# Side-chain changes in a minibinder against a Bacteroidota WYL domain-containing protein

The starting design is an 85-residue helical minibinder that lays its first helix across a WYL domain-containing protein from Bacteroidota. All structures and binding effects described here come from computation and have yet to be tested by experiment.

Target sequence: MSTTYTPVDQDIMEYLEAEKNSLSTRVFYFGTGTELKEIKGKVTDLERKNSYEYYLKFDSGNEVRIDRIISYNLKPGPAYDEYDAYGLQCLTCQAGYDF

Starting binder sequence: SLHMTDKMVKILMMPFRMDLLKLVKKEGLSKKEAKAVLKKTFKKQFGDSDDGIVDYFLDAVDDPNLTKKGEQEVVDTMKDYLANN

Structure prediction before any mutation:
């Protein structure tokens, strides 16, 4: 992650931790910069790392920094407003998006 | 049965936007081929529907010139469609 971590509201952190009770969670998030990424799997933990940054952990061993989550199981994440600000223009047409 | 919000519609659209990108850029499909795949996905998820609404939706997902007004029209159209189907 190349962006500075933004603290996530406590209520959202509780909702993300509750995904441990779901059989599967589909997460859309920003990777490097504004790269749009997706992961689907079983959430196993909400882990604090370095300087109070939180990561959502999956049974695959993959992890996602929670302030970059756009949506999780069709619920808005901390980065939803940033995603919404870019608008609905085609992703294959936009400079700056990665896949 | 429930009223769809703009945010709910936009979140439902995200998988299609991402899948179009993946099919074209990672799997090497033409946009036409990718839209044909996604039309099937749409009908599986939201029911067998008129091709016109699905084509409208996927053309909007792939539109390089979508204005903010046009974006809102797509969201409103899909919100109404999903609420009634």
């Amino acid at each position: 992650m190349s962006t500075t971590y933004t603290p996530v509201d406590q209520d959202i952190m509780e909702y993300l931790e509750a995904e441990k009770n779901s059989l599967s969670t589909r997460v859309f998030y920003f990777g490097t910069g504004t790269e749009l990424k997706e992961i689907k799997g079983k959430v196993t933990d909400l882990e604090r790392k370095n300087s109070y940054e939180y990561y959502l952990k999956f049974d695959s061993g993959n992890e996602v920094r929670i302030d970059r989550i756009i949506s999780y199981n069709l619920k808005p994440g901390p980065a939803y407003d940033e995603y919404d600000a870019y608008g609905l223009q085609c992703l294959t047409c936009q400079a700056g998006y990665d896949f | 049965s429930l009223h769809m919000t703009d945010k709910m519609v936009k979140i439902l659209m995200m998988p299609f936007r991402m899948d179009l990108l993946k099919l074209v850029k990672k799997e090497g499909l033409s946009k036409k081929e990718a839209k044909a795949v996604l039309k099937k996905t749409f009908k599986k998820q939201f029911g067998d529907s008129d091709d016109g609404i699905v084509d409208y939706f996927l053309d909007a997902v792939d539109d390089p010139n979508l204005t903010k007004k046009g974006e809102q029209e797509v969201v409103d159209t899909m919100k109404d469609y999903l609420a009634n189907n």

On binder helix 1, K7 and I11 rest against target P76 and Y80, while M14, P15 and M18 gather around target F28. Binder K10 and K22 form salt bridges with target D84 and E38, respectively. Binder R17 hydrogen-bonds to the target, and L21 and K26 reach target F99. Binder M13, the loop residue L66 and E71 of helix 4 converge on target L88.

Each round tests one mutation against the baseline, the best design up to that point.

## Round 1: position 21

Changing L to N at position 21 is predicted to be neutral. The leucine, on helix 1, touches target L91, T92 and F99, whereas the smaller, polar asparagine finds no lasting partner. Binder K26 also leaves target F99, while binder K68 gains a hydrogen bond to the backbone of target D84. These changes may offset one another. The starting design remains the baseline.

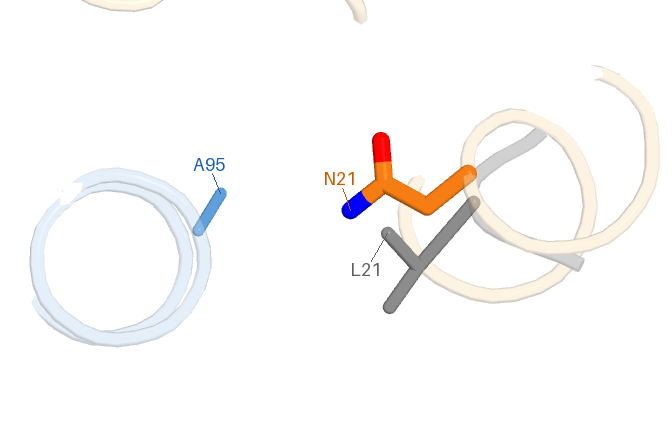
L to N at position 21 near target A95, with the old binder overlaid on the new pose, the old side chain in gray, the new one in orange and target residues in blue. Here and below, any dashes link polar atoms that lie close in one sampled model; only those that persist from model to model count as bonds in the text.

## Round 2: position 25

With K to R at position 25, predicted affinity is essentially unchanged. Neither side chain holds a persistent contact with the target from this helix 1 site, and both are positively charged. Elsewhere, binder K68 again bonds to the target D84 backbone, while binder L21 loses target T92 and binder L66 loses target L88. The mutation is not retained.

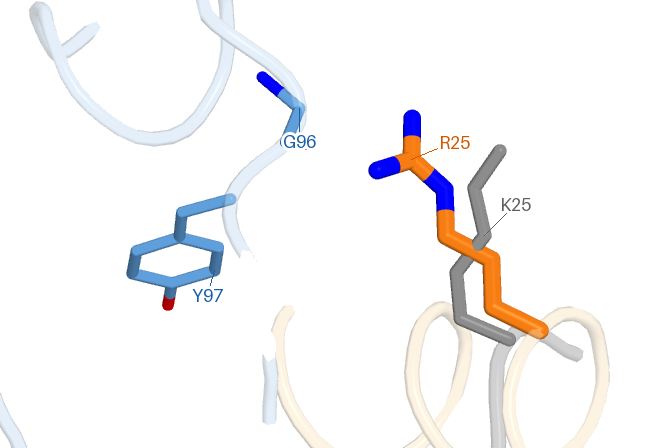
K to R at position 25 near target G96 and Y97, with the old binder overlaid on the new pose.

## Round 3: position 7

Mutating K to G at position 7 gives a poorer predicted binder. The long lysine side chain lies against target P76 and Y80, but glycine only grazes Y80, and binder L66 loses contact with target L88. Lysine's hydrocarbon stem probably provides useful cover for the two rings, and glycine may also loosen helix 1. Lysine stays.

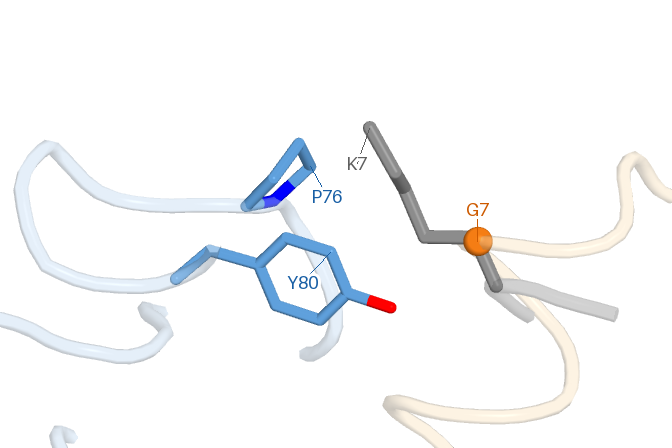
K to G at position 7, shown with target P76 and Y80.

## Round 4: position 71

Predicted affinity falls sharply with E to Q at position 71. The glutamate, on helix 4, sits against target G87 and L88 and close to the like-charged D84. Removing its charge might seem to relieve a repulsion, yet the variant cannot be placed reliably on the target. The carboxylate may help organize this part of the interface, although the contacts do not establish how. Glutamate is kept.

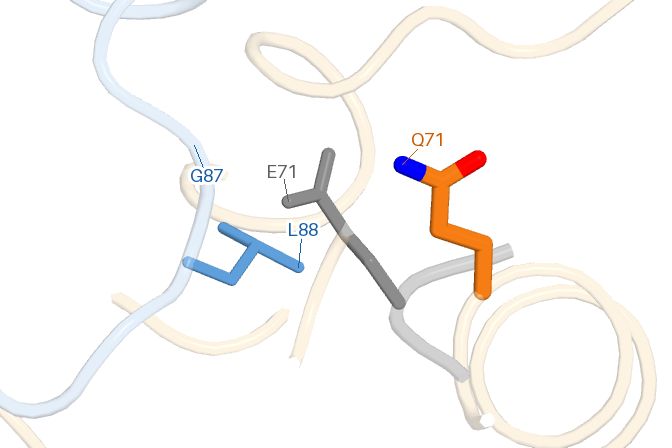
E to Q at position 71 beside target G87 and L88, with the variant overlaid on the earlier design's pose.

## Round 5: position 60

The mutation A to G at position 60 is predicted to be strongly deleterious. This helix 3 alanine only brushes target L88, so its contacts do not account for the variant's lack of a dependable binding pose. Glycine favors helices much less than alanine does, and may weaken the fold that supports the interface. The baseline is unchanged.

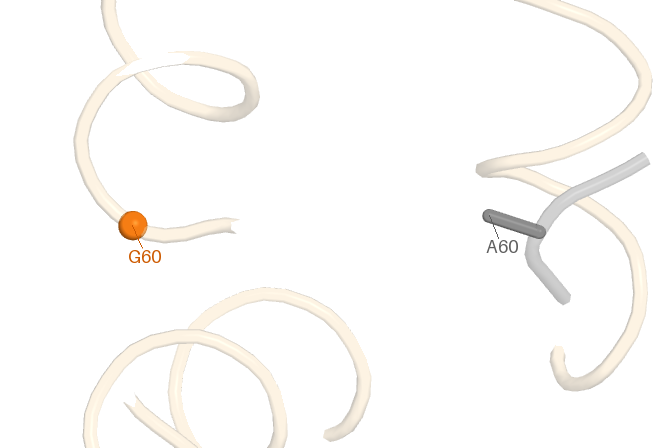
L-alanine replaced by glycine, A to G at position 60, with the variant overlaid on the earlier design's pose and no target residue near enough to draw.

## Round 6: position 66

Predicted affinity increases with L to I at position 66. Both residues contact target L88 from a binder loop, and binder K68 now hydrogen-bonds to the target D84 backbone. That bond also appears in rounds 1 and 2 without a net benefit, so it is unlikely to be the whole explanation. Isoleucine branches closer to the backbone and may steady the loop against L88. This variant becomes the baseline.

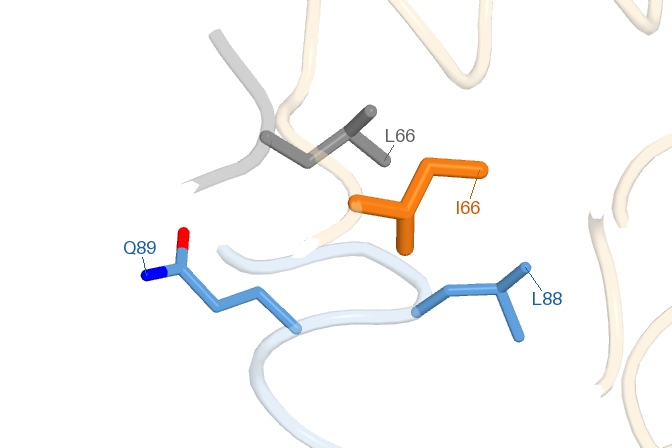
L to I at position 66, shown with target L88 and Q89.

## Round 7: position 17

Replacing R with S at position 17 yields a much poorer predicted binder. In the baseline, this helix 1 arginine lies along target L88 and L91 and hydrogen-bonds to T92 and the L88 backbone. The serine variant has no trustworthy modelled pose. Serine is probably too short to supply either the nonpolar surface or the distant hydrogen bonds, and arginine is retained.

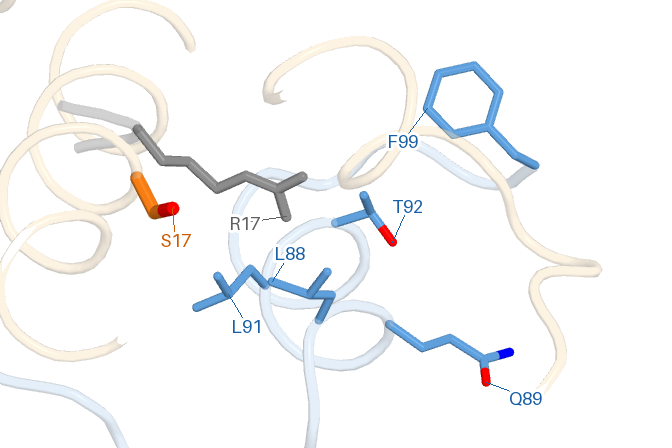
R to S at position 17, shown with target L88, Q89, L91, T92 and F99.

## Round 8: position 18

The change from M to Y at position 18 is predicted to be beneficial. Methionine, on helix 1, touches target F28 and L36. Tyrosine keeps F28 and trades L36 for E38, Y97 and F99, so its broad ring plausibly links the target's strand surface to its aromatic tail. Binder K22 loses its salt bridge with target E38, but also its unfavorable proximity to target R26. The tyrosine is carried forward alongside I66.

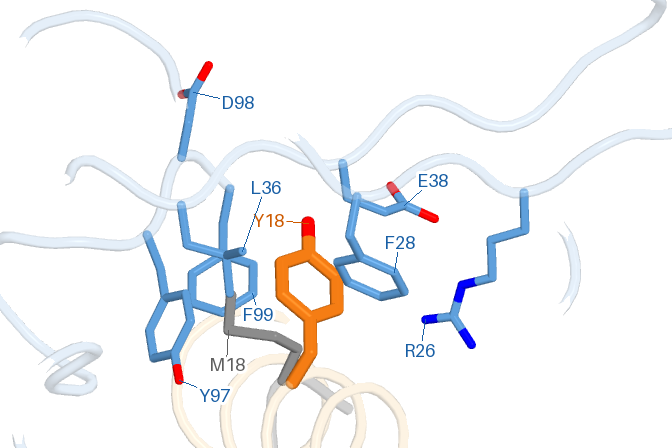
M to Y at position 18, shown with target R26, F28, L36, E38, Y97, D98 and F99.

## Round 9: position 25

Predicted affinity holds about level with K to V at position 25. The lysine makes only glancing contact with target Q94, and valine has no consistent partner. Together with round 2, this suggests that the position contributes little to the interface. The baseline keeps its lysine.

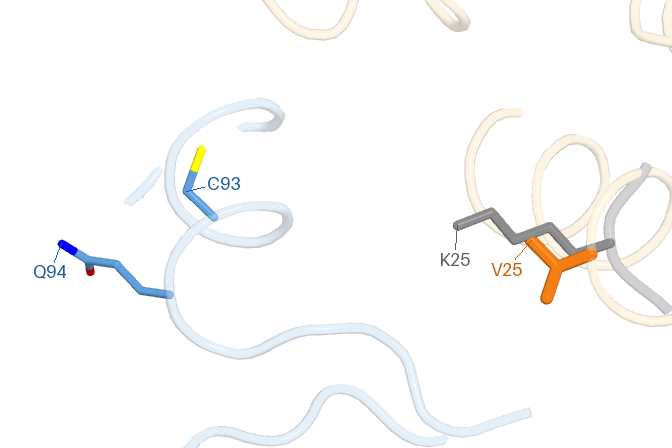
K to V at position 25, shown with target C93 and Q94.

## Round 10: position 68

With K to E at position 68, predicted affinity decreases. The lysine on helix 4 hydrogen-bonds to the backbone of target D84, whereas glutamate makes no stable contact. Binder M13 and E71 also lose, respectively, their packing and backbone hydrogen bond with target L88. A carboxylate cannot donate a hydrogen bond to a backbone carbonyl and may be repelled by the acidic D84. The mutation is discarded.

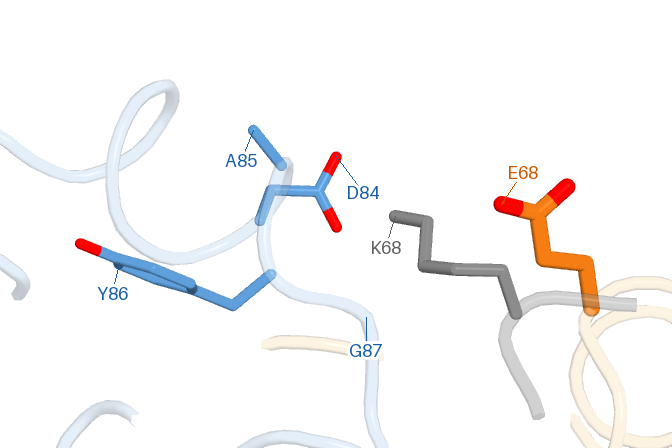
K to E at position 68, shown with target D84, A85, Y86 and G87.

## Round 11: position 21

Substituting L to V at position 21 is predicted to be strongly deleterious. Both side chains touch target Y97 and F99. Binder P15 gains contact with target L74, while binder K68 loses its bond to the target D84 backbone. These differences do not readily explain so large an effect, especially as asparagine is tolerated in round 1. Valine's branching may strain helix 1, or the site may be more demanding now that binder Y18 shares the same target rings. Leucine stays.

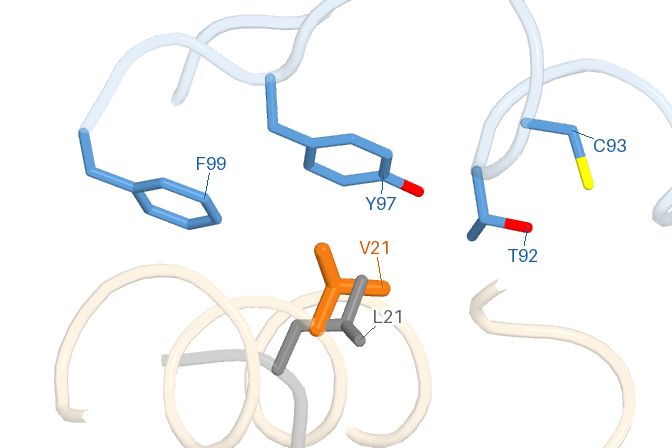
L to V at position 21, shown with target T92, C93, Y97 and F99.

## Round 12: position 11

Predicted affinity falls steeply with I to F at position 11. Isoleucine nestles among target L74, P76 and Y80. Phenylalanine keeps Y80 and reaches S71 but loses L74 and P76, suggesting that its rigid ring does not fit the hollow beside this target loop. The baseline retains isoleucine.

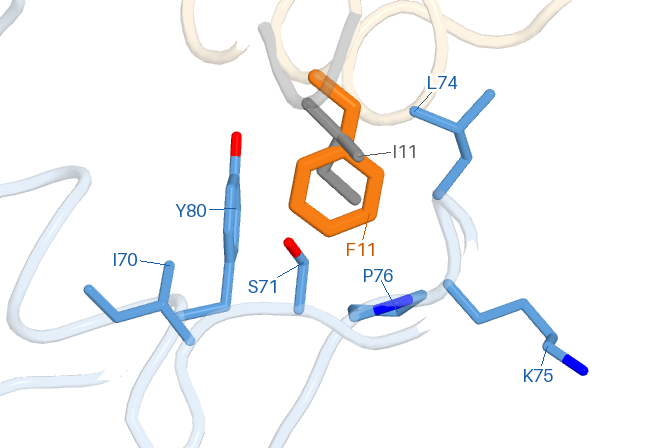
I to F at position 11, shown with target I70, S71, L74, K75, P76 and Y80.

## Round 13: position 26

The mutation K to G at position 26 is predicted to be neutral. Lysine leans on target F99, and glycine gives up that contact. The interaction appears dispensable, perhaps because binder Y18 and L21 also cover F99. The baseline stays as it is.

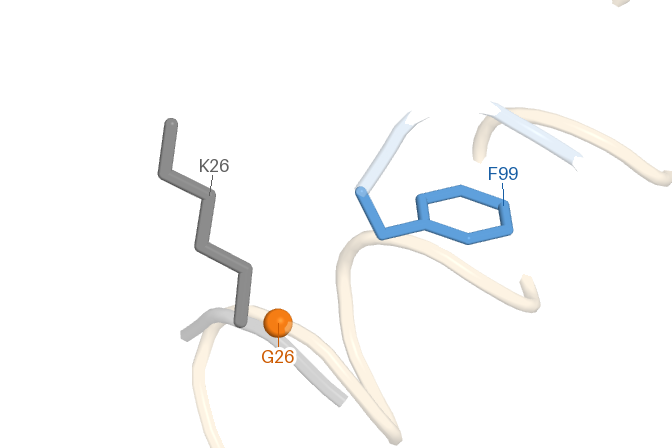
K to G at position 26, shown with target F99.

## Round 14: position 18

Exchanging Y for K at position 18 produces a far poorer predicted binder. Of the tyrosine's partners, target F28, E38, Y97 and F99, lysine keeps only F28, and it forms no salt bridge with E38. With methionine also predicted to bind less well than tyrosine, the site appears to prefer a broad ring to a flexible chain, particularly a charged one. Tyrosine is kept.

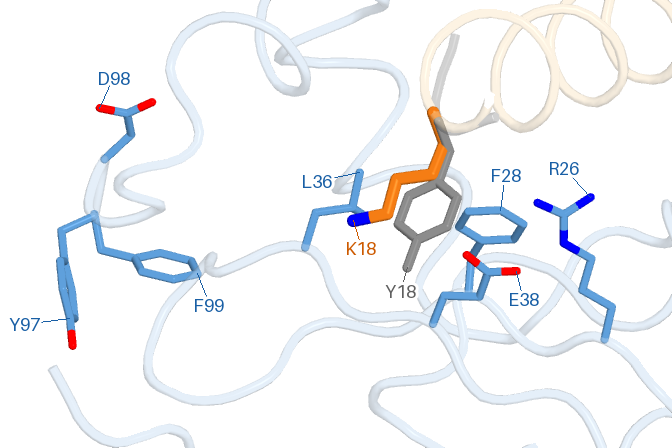
Y to K at position 18, shown with target R26, F28, L36, E38, Y97, D98 and F99.

## Round 15: position 11

Predicted affinity decreases with I to V at position 11. Valine retains target L74, P76 and Y80 and adds K75. Elsewhere, binder K7 forms a salt bridge with target D81, binder L12 meets target L74, and binder Y18 hydrogen-bonds to target D98. These added contacts do not explain the decline. Valine may underfill a hollow that phenylalanine overfills, and isoleucine remains in place.

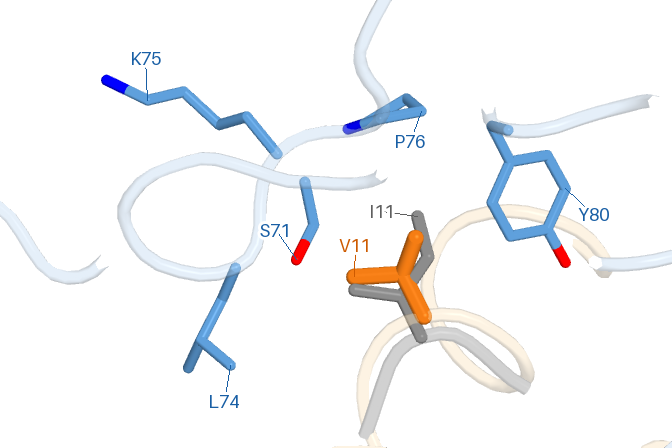
I to V at position 11, shown with target S71, L74, K75, P76 and Y80.

## Round 16: position 10

Changing K to Y at position 10 is predicted to be highly deleterious. The helix 1 lysine forms a salt bridge with target D84, whereas tyrosine rests on target Y80, and binder E71 gains contact with target G87. The new packing seems a poor substitute for a positive charge beside D84. The mutation is not adopted.

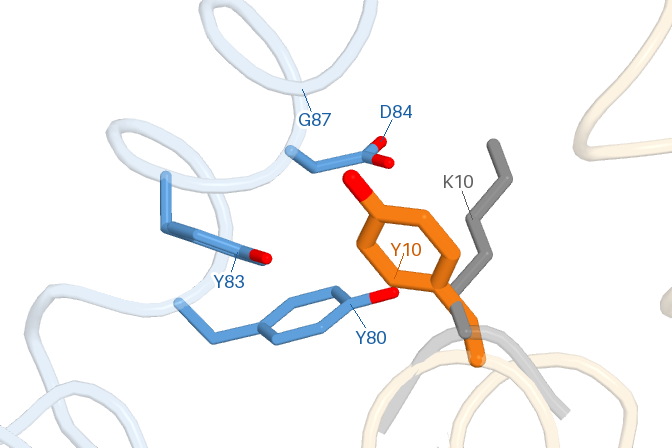
K to Y at position 10, shown with target Y80, Y83, D84 and G87.

## Round 17: position 15

With P to E at position 15, predicted affinity rises substantially. Glutamate preserves the proline's contact with target F28 and adds a salt bridge to target R26. Binder I11 now also reaches target S71 and K75, and binder L12 meets target L74. Removing proline restores a backbone hydrogen-bond donor within helix 1, so both charge pairing and a better-seated helix may contribute. This variant becomes the baseline.

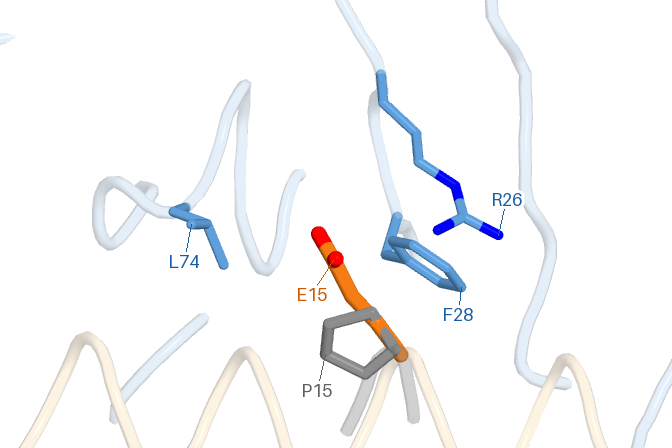
P to E at position 15, shown with target R26, F28 and L74.

## The final design

The best design combines L to I at position 66, M to Y at position 18 and P to E at position 15. It is a much better predicted binder than the starting design, and its interface is modelled with confidence.

Final binder sequence: SLHMTDKMVKILMMEFRYDLLKLVKKEGLSKKEAKAVLKKTFKKQFGDSDDGIVDYFLDAVDDPNITKKGEQEVVDTMKDYLANN

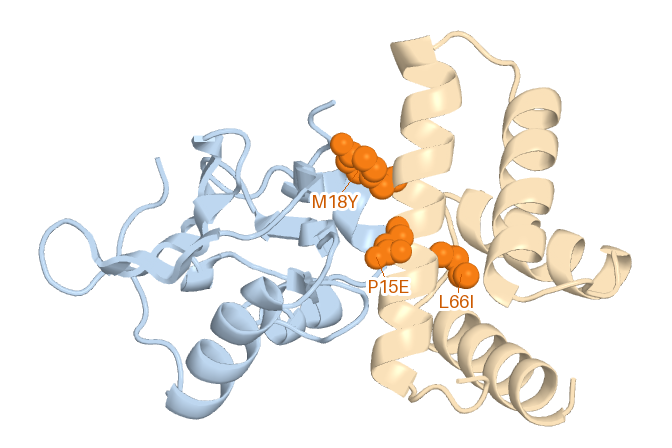
The whole final complex, with the target in pale blue, the binder in pale orange and the side chains that differ from the start as orange spheres.

## What the target wants from a binder

The predictions favor a helix that matches several nonpolar patches closely. Binder position 11 suits isoleucine against target L74, P76 and Y80, with the long stem of K7 alongside. Position 18 suits tyrosine spanning target F28, Y97 and F99, with leucine at 21 beside it. Binder M14 also lies on target F28, but is not varied here. Around target L88, the preferred binder residues are arginine at 17, isoleucine at 66 and glutamate at 71.

The predictions also favor complementary charges: glutamate at binder position 15 for target R26, and lysines at 10 and 68 for the side chain and backbone of target D84. Binder positions 25 and 26 tolerate the changes tried.

The changes to avoid, by these predictions, are a larger or smaller residue at 11, truncation at 7 or 17, lysine at 18, valine at 21, loss of the positive charge at 10 or 68, neutralization of 71, and glycine at 60, where the binder's own fold may be at stake.